# Substitutions in a nanobody against a Streptomyces HNH protein

The target was an HNH endonuclease signature motif containing protein from Streptomyces.

Target sequence: MADPALRYAELNARAERAVRDGKSHRPRSQGGQRLSRIAASRHAVLERSQGACENPRCPDPRYTSALGRNGSYLLEVDHIDDHAKGGADLPRAMIALCPNCHALKTRGTVSDSFRDLLRATALVRHQELLTKAR

Starting nanobody, numbered sequentially along the chain: QVQLQESGGGLVQAGGSLRLSCVASGRSISDDLMVWFRQAPGKERKFVAAIYGSATLYAESVKGRFTISRDNAKNTVHLQMNSLKPEDTAVYYCHSYNTYSGDSYWGKGTQVTVSS

Here is the predicted structure of the unmutated complex.
Amino acid sequence: MADPALRYAELNARAERAVRDGKSHRPRSQGGQRLSRIAASRHAVLERSQGACENPRCPDPRYTSALGRNGSYLLEVDHIDDHAKGGADLPRAMIALCPNCHALKTRGTVSDSFRDLLRATALVRHQELLTKAR
Amino acid sequence: QVQLQESGGGLVQAGGSLRLSCVASGRSISDDLMVWFRQAPGKERKFVAAIYGSATLYAESVKGRFTISRDNAKNTVHLQMNSLKPEDTAVYYCHSYNTYSGDSYWGKGTQVTVSS
């Protein structure tokens, strides 16, 4: 199997192509095509996460992932910012969070600075993997 | 098209300090993710520090010793490096990533050498 960096780069490229193709014409397509488009992005983000919560302030980033029976990730893959332009369904605009950090992001009192932290984290990890995949 | 130029590298003894600068030209980087990476000989390029909006992020190995900052008026990002260790020896690269366009650019790097 390809190493994690090569696999991430492949999934990211697939996600980019799917988003580009979906934006050209979709007057009659709705939910189903979007779910197909984000499947590659969700897989890429899970690969990038390596089973750990991507919130850099998570107190126990591997605790929830260790609870999976089959070794799968117990992480929520979510968009960092629903209003993100141009990249909403791409791995660089998404983050893998444990259930606690996911709840904090969606229902907590945290400020725009928390979202900036998640954006920086996702983008830094995205760039590290792409540079390794060369 | 963005061009990034690093400066401020050099030779310094352990415990010393250096301040790196990365000046961008071609367009404003005020809305970009700005990142410092470093690469030691024979090693992979590794993350050092990032700044985006109000958020900063540091590699664990540099927390408390390095500080990233930006000066949007001068289109410049800085990395203040204190309490330098021989392990910090590397070529330091400035990287910009525009979250809207997805475009990214790399500087040519500046050498930092920390002698014991």

Every structure here was computed, and every verdict on binding came from a prediction about the interface rather than a measurement.

## Trial 1: G53L

We begin in CDR2, where G53L gave a far better predicted binder. Glycine had only grazed target D116, whereas leucine packed against it. Neighbouring Y52 also gained contact with target L123, while the nanobody's L33 lost target A120. The added side chain probably filled space beside the target helix and helped seat the loop. This design became the template, the basis for further substitutions.

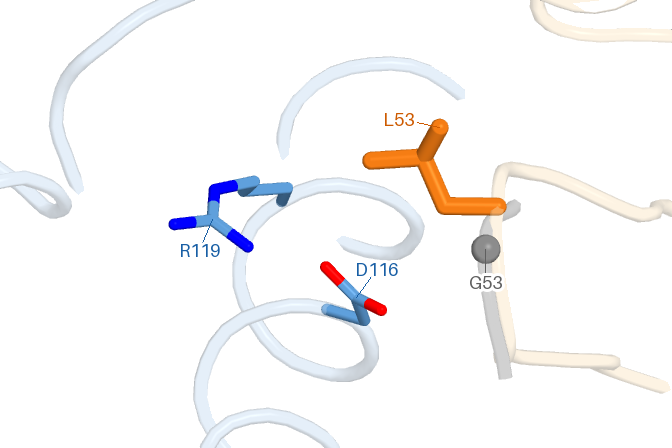
G53L near target D116 and R119, with the old side chain in gray, the new one in orange and target residues in blue. Here and below, any dashes link polar atoms that lie close in one sampled model; only those that persist from model to model count as bonds in the text.

## Trial 2: Y97F

Y97F, in CDR3, made a better predicted binder. Both rings packed against target R92, L123 and Q127, but phenylalanine gave up tyrosine's hydrogen bond to R92. Why would that help? Perhaps the bond did not repay the cost of taking a hydroxyl out of water. F97 joined the template.

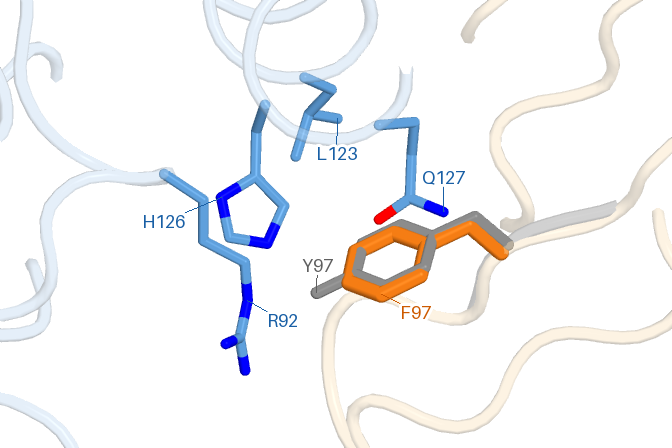
Y97F with target R92, L123, H126 and Q127.

## Trial 3: V35L, N98D and Y100R

With V35L in CDR1 and N98D and Y100R in CDR3, the nanobody was a better predicted binder. L35 brushed target V124 and Q127, where valine had made no steady contact. Position 98 still had no steady partner, and position 100 still only skimmed target R92. Framework residue F37 picked up target T131. No single substitution could be credited, and all three entered the template.

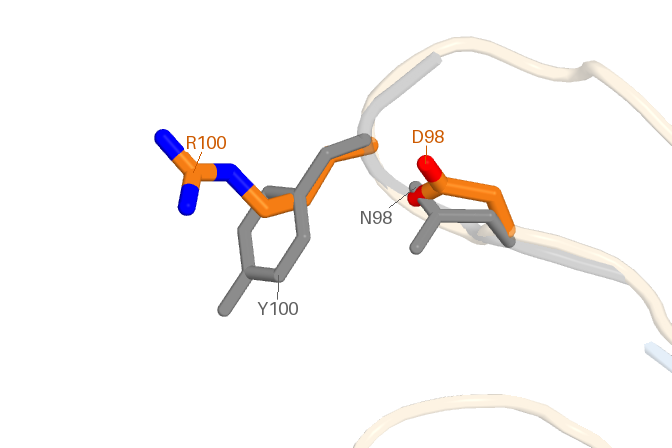
Y100R and N98D, with no target residue near enough to draw.

## Trial 4: S54V

Back in CDR2, S54V produced a far poorer predicted binder. Serine had hydrogen-bonded to target D116 through both backbone and side chain. Valine is branched and has no hydroxyl to offer a carboxylate, which may explain why the variant had no reliable pose. The template kept serine.

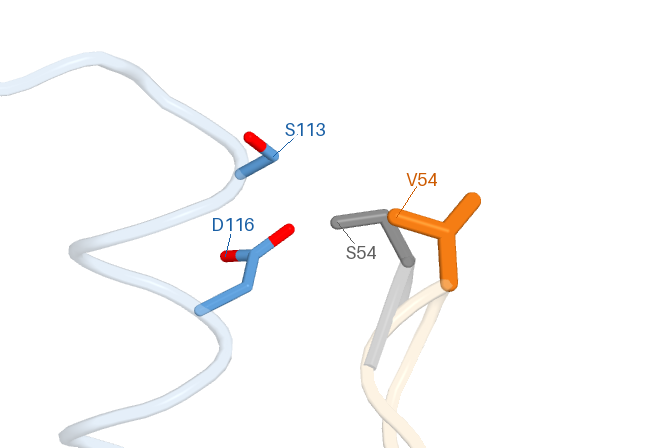
S54V laid onto the template's pose, beside target S113 and D116.

## Trial 5: G102I

G102I, in CDR3, gave an equally good predicted binder, more or less. Glycine had lightly touched target R92; isoleucine did so too and grazed target E16, while the nanobody's F37 lost target T131. The extra bulk apparently found nothing to fill, and it was not kept.

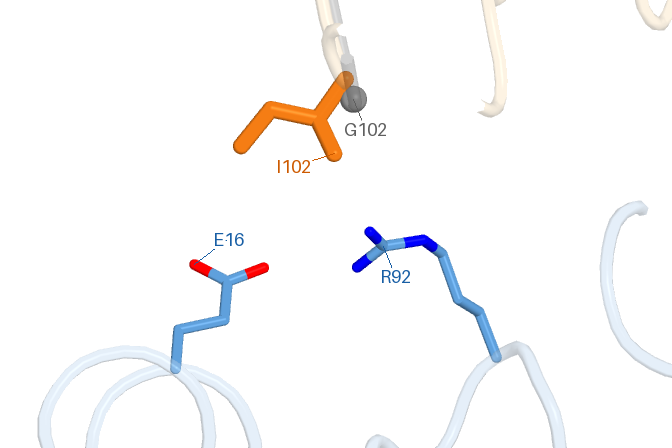
G102I near target E16 and R92.

## Trial 6: Y52V, A55S and L57Y

Changing CDR2 with Y52V, A55S and L57Y left a far poorer predicted binder. In the template, Y52 lay against target R119, A120 and L123, A55 against D116 and L117, and L57 against L117, A120, T121 and V124. The variant could not be placed with confidence. Shrinking one side chain, adding polarity to another and enlarging the third may have spoiled a close fit. The template stood.

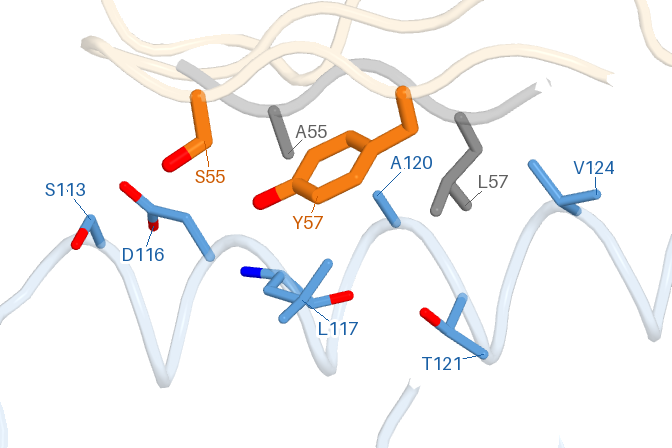
L57Y and A55S with target D116, L117, A120, T121 and V124.

## Trial 7: Y52L, L57Y and F97Y

Y52L, L57Y and F97Y together also yielded a far poorer predicted binder and were dropped. L52 kept target R119 and A120 but missed L123, and Y57 retained only target T121 from leucine's patch. Y97 regained its hydrogen bond to target R92, yet S54 lost its backbone bond to target D116, and T99 slipped off target L123. Thinner CDR2 packing was a plausible cause, though trial 2 had also disfavored tyrosine at 97.

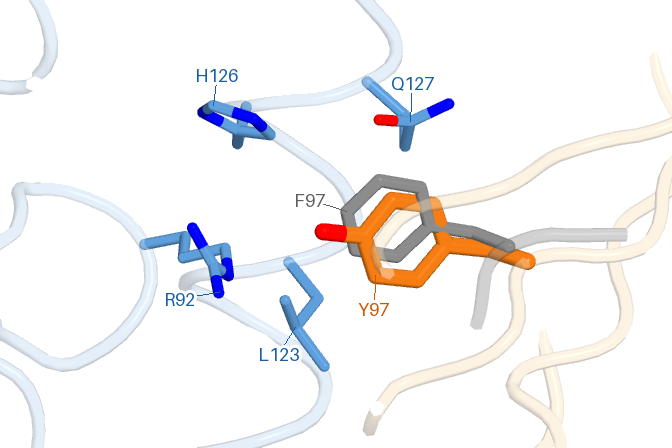
F97Y with target R92, L123, H126 and Q127.

## Trial 8: S54D

The S54D variant was a far poorer predicted binder, with no dependable pose. Where serine had donated a hydrogen bond to target D116, aspartate would bring a second negative charge and no side-chain donor. As with valine, losing the small hydroxyl probably mattered, so serine stayed.

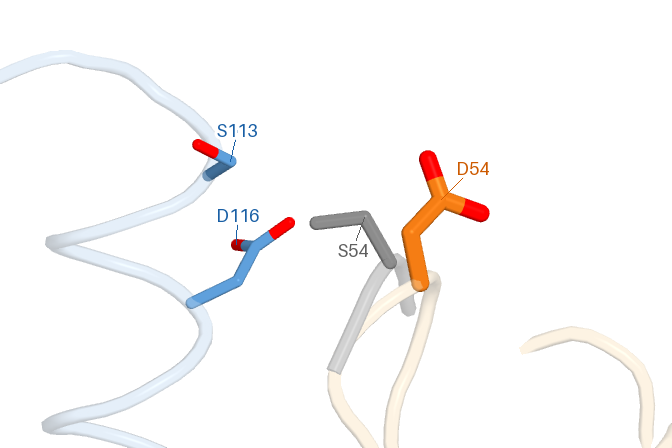
S54D laid onto the template's pose, beside target S113 and D116.

## Trial 9: L33Y, Y52M and T99Y

L33Y, Y52M and T99Y, spread across the CDRs, made a far poorer predicted binder. All three original residues had packed on target L123; L33 also met target V124, and T99's backbone bonded to target R92. No convincing pose emerged. The new rings may have crowded this patch, or the lost ring at 52 may have mattered more. None was retained.

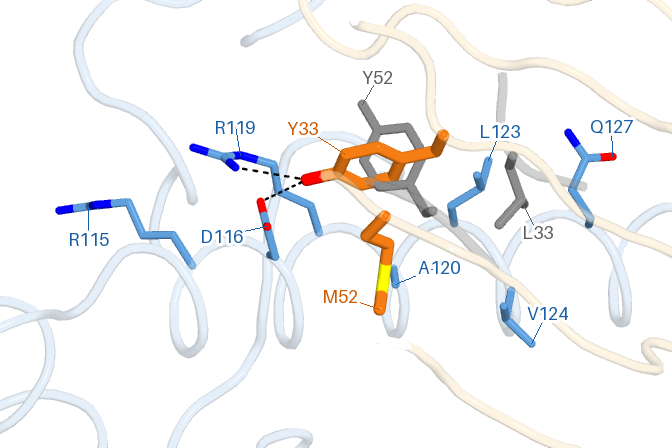
L33Y and Y52M with target R119, A120, L123 and V124.

## Trial 10: S101A

After S101A in CDR3, the nanobody was about as good a predicted binder as before. Serine and alanine alike barely reached target R92, so this hydroxyl seemed dispensable. The template was unchanged.

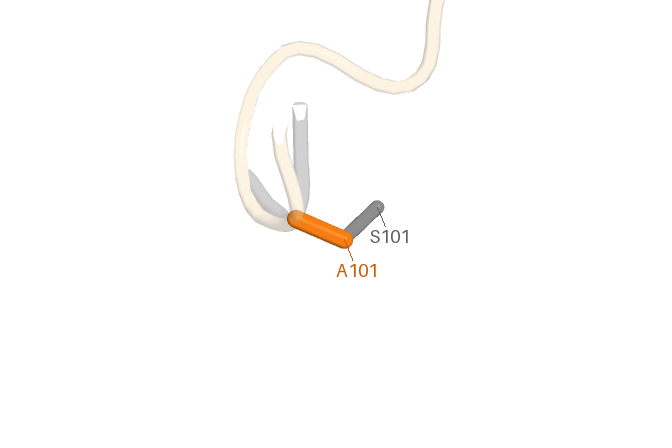
S101A, with no target residue near enough to draw.

## Trial 11: L57F, F97S and S101Y

A far poorer predicted binder came from L57F, F97S and S101Y. F57 held target A120 and V124 but lost L117 and T121. S97 merely brushed target Q127, giving up the ring's packing, and Y101 remained marginal at target R92. Although H95 gained packing on target Q127, Y52 lost target R119 and S54 lost its bonds to target D116. Both loops appeared to loosen, and the template stayed.

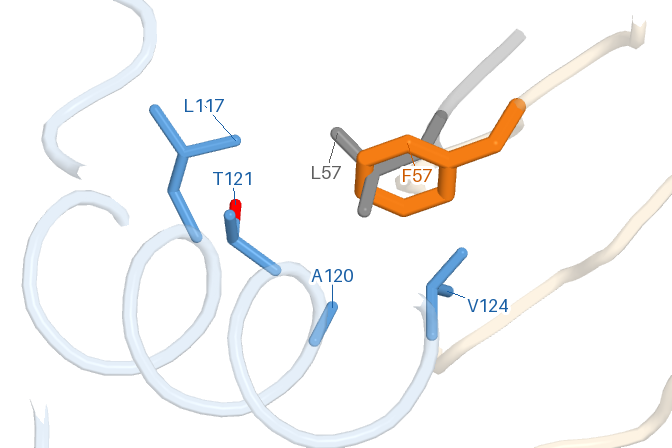
L57F with target L117, A120, T121 and V124.

## Trial 12: A55E, L57M and G102F

Combining A55E, L57M and G102F gave a far poorer predicted binder. E55 kept alanine's contacts and added a salt bridge to target R57, and F102 now packed on target R92. But M57 lost target L117, Y52 lost target L123, and both L53's packing and S54's backbone bond at target D116 disappeared. The new contacts apparently could not offset an unsettled CDR2, and the set was discarded.

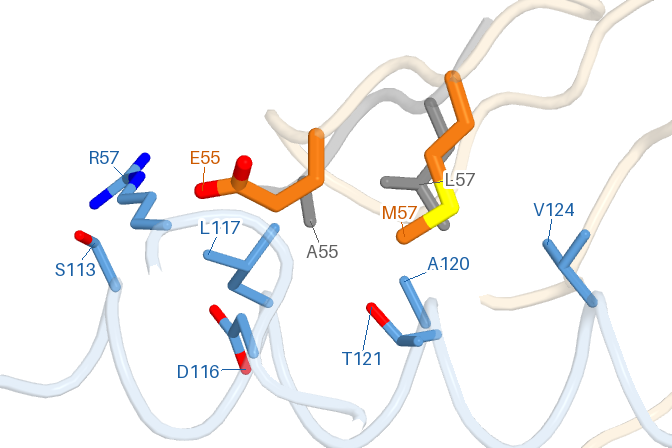
L57M and A55E with target R57, D116, L117, A120, T121 and V124.

## Trial 13: T99V

T99V, in CDR3, was neither a better nor a poorer predicted binder to any clear degree. Valine, shaped much like threonine, preserved the packing on target L123 and the backbone bond to target R92, and R100 added its own backbone bond there. The hydroxyl seemed unnecessary, but the template kept threonine.

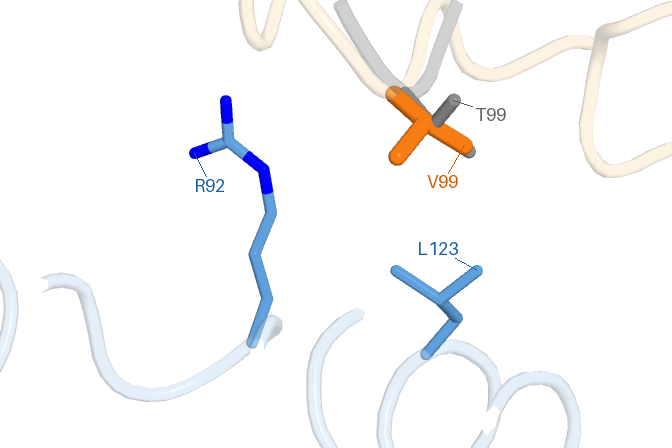
T99V with target R92 and L123.

## Trial 14: Y52P

On its own, Y52P made a far poorer predicted binder, whose pose was uncertain. Tyrosine had spanned target R119, A120 and L123. Proline has little reach and constrains the backbone, so it may have removed packing and reshaped CDR2 at once. Tyrosine remained.

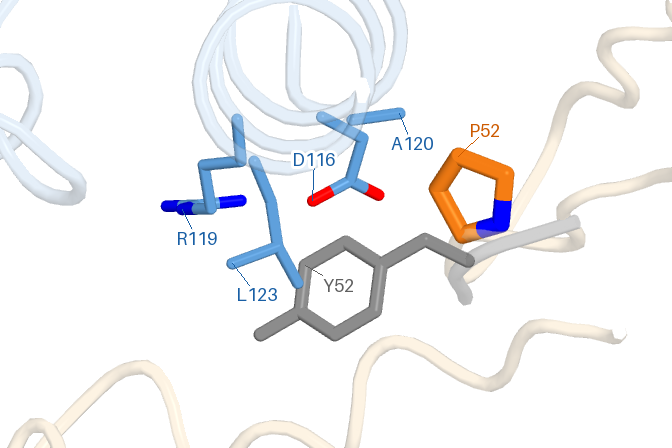
Y52P with target D116, R119, A120 and L123.

## Trial 15: F97Y, R100H and S101Q

The CDR3 set F97Y, R100H and S101Q gave a far poorer predicted binder and was rejected. F97 had packed on target R92, L123 and Q127, while the other two only grazed R92. The variant had no trustworthy pose. Restoring the hydroxyl reversed an earlier gain, but the contacts did not explain so large a drop.

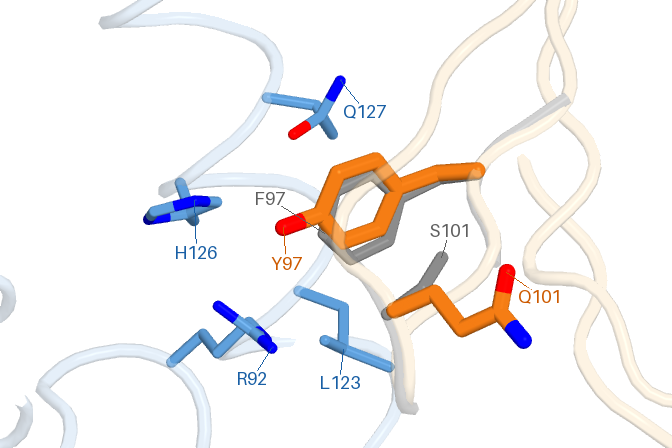
F97Y and S101Q laid onto the template's pose, with target R92, L123, H126 and Q127.

## Trial 16: L35F, L53I and L57I

With L35F, L53I and L57I, the result was a poorer predicted binder. F35 turned light contact with target V124 and Q127 into packing, I53 stayed on target D116, and R100 gained a backbone bond to target R92. However, I57 lost target L117, and S54 lost its backbone bond to target D116. Isoleucine branches nearer the backbone than leucine, which may have shifted CDR2. The template held.

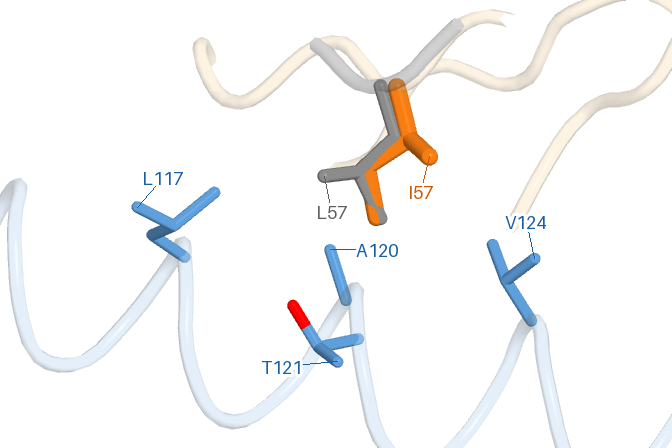
L57I with target L117, A120, T121 and V124.

## Trial 17: Y52H, L53G and A55E

Y52H, L53G and A55E led to a far poorer predicted binder with no secure pose. The template residues had together covered target D116, L117, R119, A120 and L123. The variant shrank the ring, undid trial 1 and put an acid near target D116, any of which could have hurt. Nothing was carried forward.

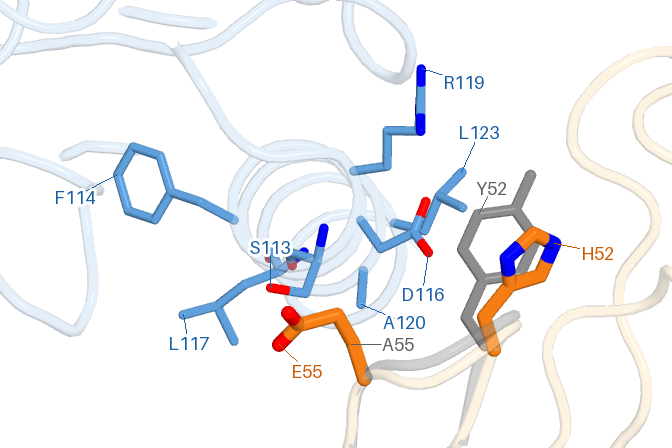
Y52H and A55E laid onto the template's pose, with target D116, L117, R119, A120 and L123.

## Trial 18: S54Y

S54Y made a far poorer predicted binder and was not adopted. Serine's bonds to target D116 gave way to no steady contact, while A55 lost target L117 and F37 lost target T131. Tyrosine has a hydroxyl, but probably holds it too far from the backbone to stand in for serine.

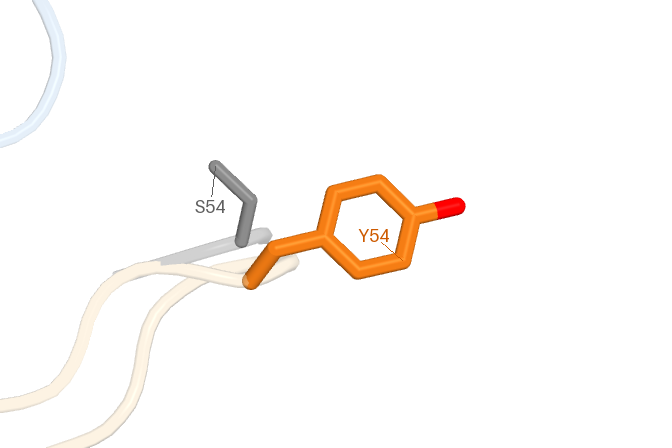
S54Y, with the template laid onto the new pose and no target residue near enough to draw.

## What the predictions favored

The best design came from trial 3 and carried V35L, G53L, Y97F, N98D and Y100R. It was a far better predicted binder than the starting nanobody, with a confidently modelled interface.

Final sequence: QVQLQESGGGLVQAGGSLRLSCVASGRSISDDLMLWFRQAPGKERKFVAAIYLSATLYAESVKGRFTISRDNAKNTVHLQMNSLKPEDTAVYYCHSFDTRSGDSYWGKGTQVTVSS

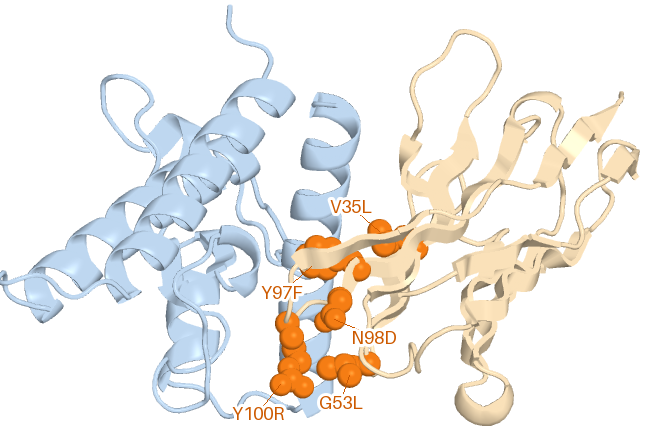
The final complex, with the target in pale blue, the nanobody in pale orange and the changed side chains as orange spheres.

So what did this target want? The predictions favored a close fit along its helix from D116 to T131. In CDR2, that meant a broad ring at 52, leucine rather than glycine at 53, and a small hydrogen-bond donor, serine, at 54 facing target D116. A55 and L57 completed the packing, though they were only changed alongside other residues.

In CDR3, the predictions preferred phenylalanine to tyrosine at 97, with H95 bonding to target Q127 and a compact residue at 99 against target L123. Positions 101 and 102 tolerated the single substitutions tried. Elsewhere, the nanobody's L33 and F47 covered target V124, and F37 and W106 met target T131.

The predictions argued against proline at 52, against valine, aspartate or tyrosine at 54, and against combinations that won outlying contacts while loosening CDR2's hold on target D116.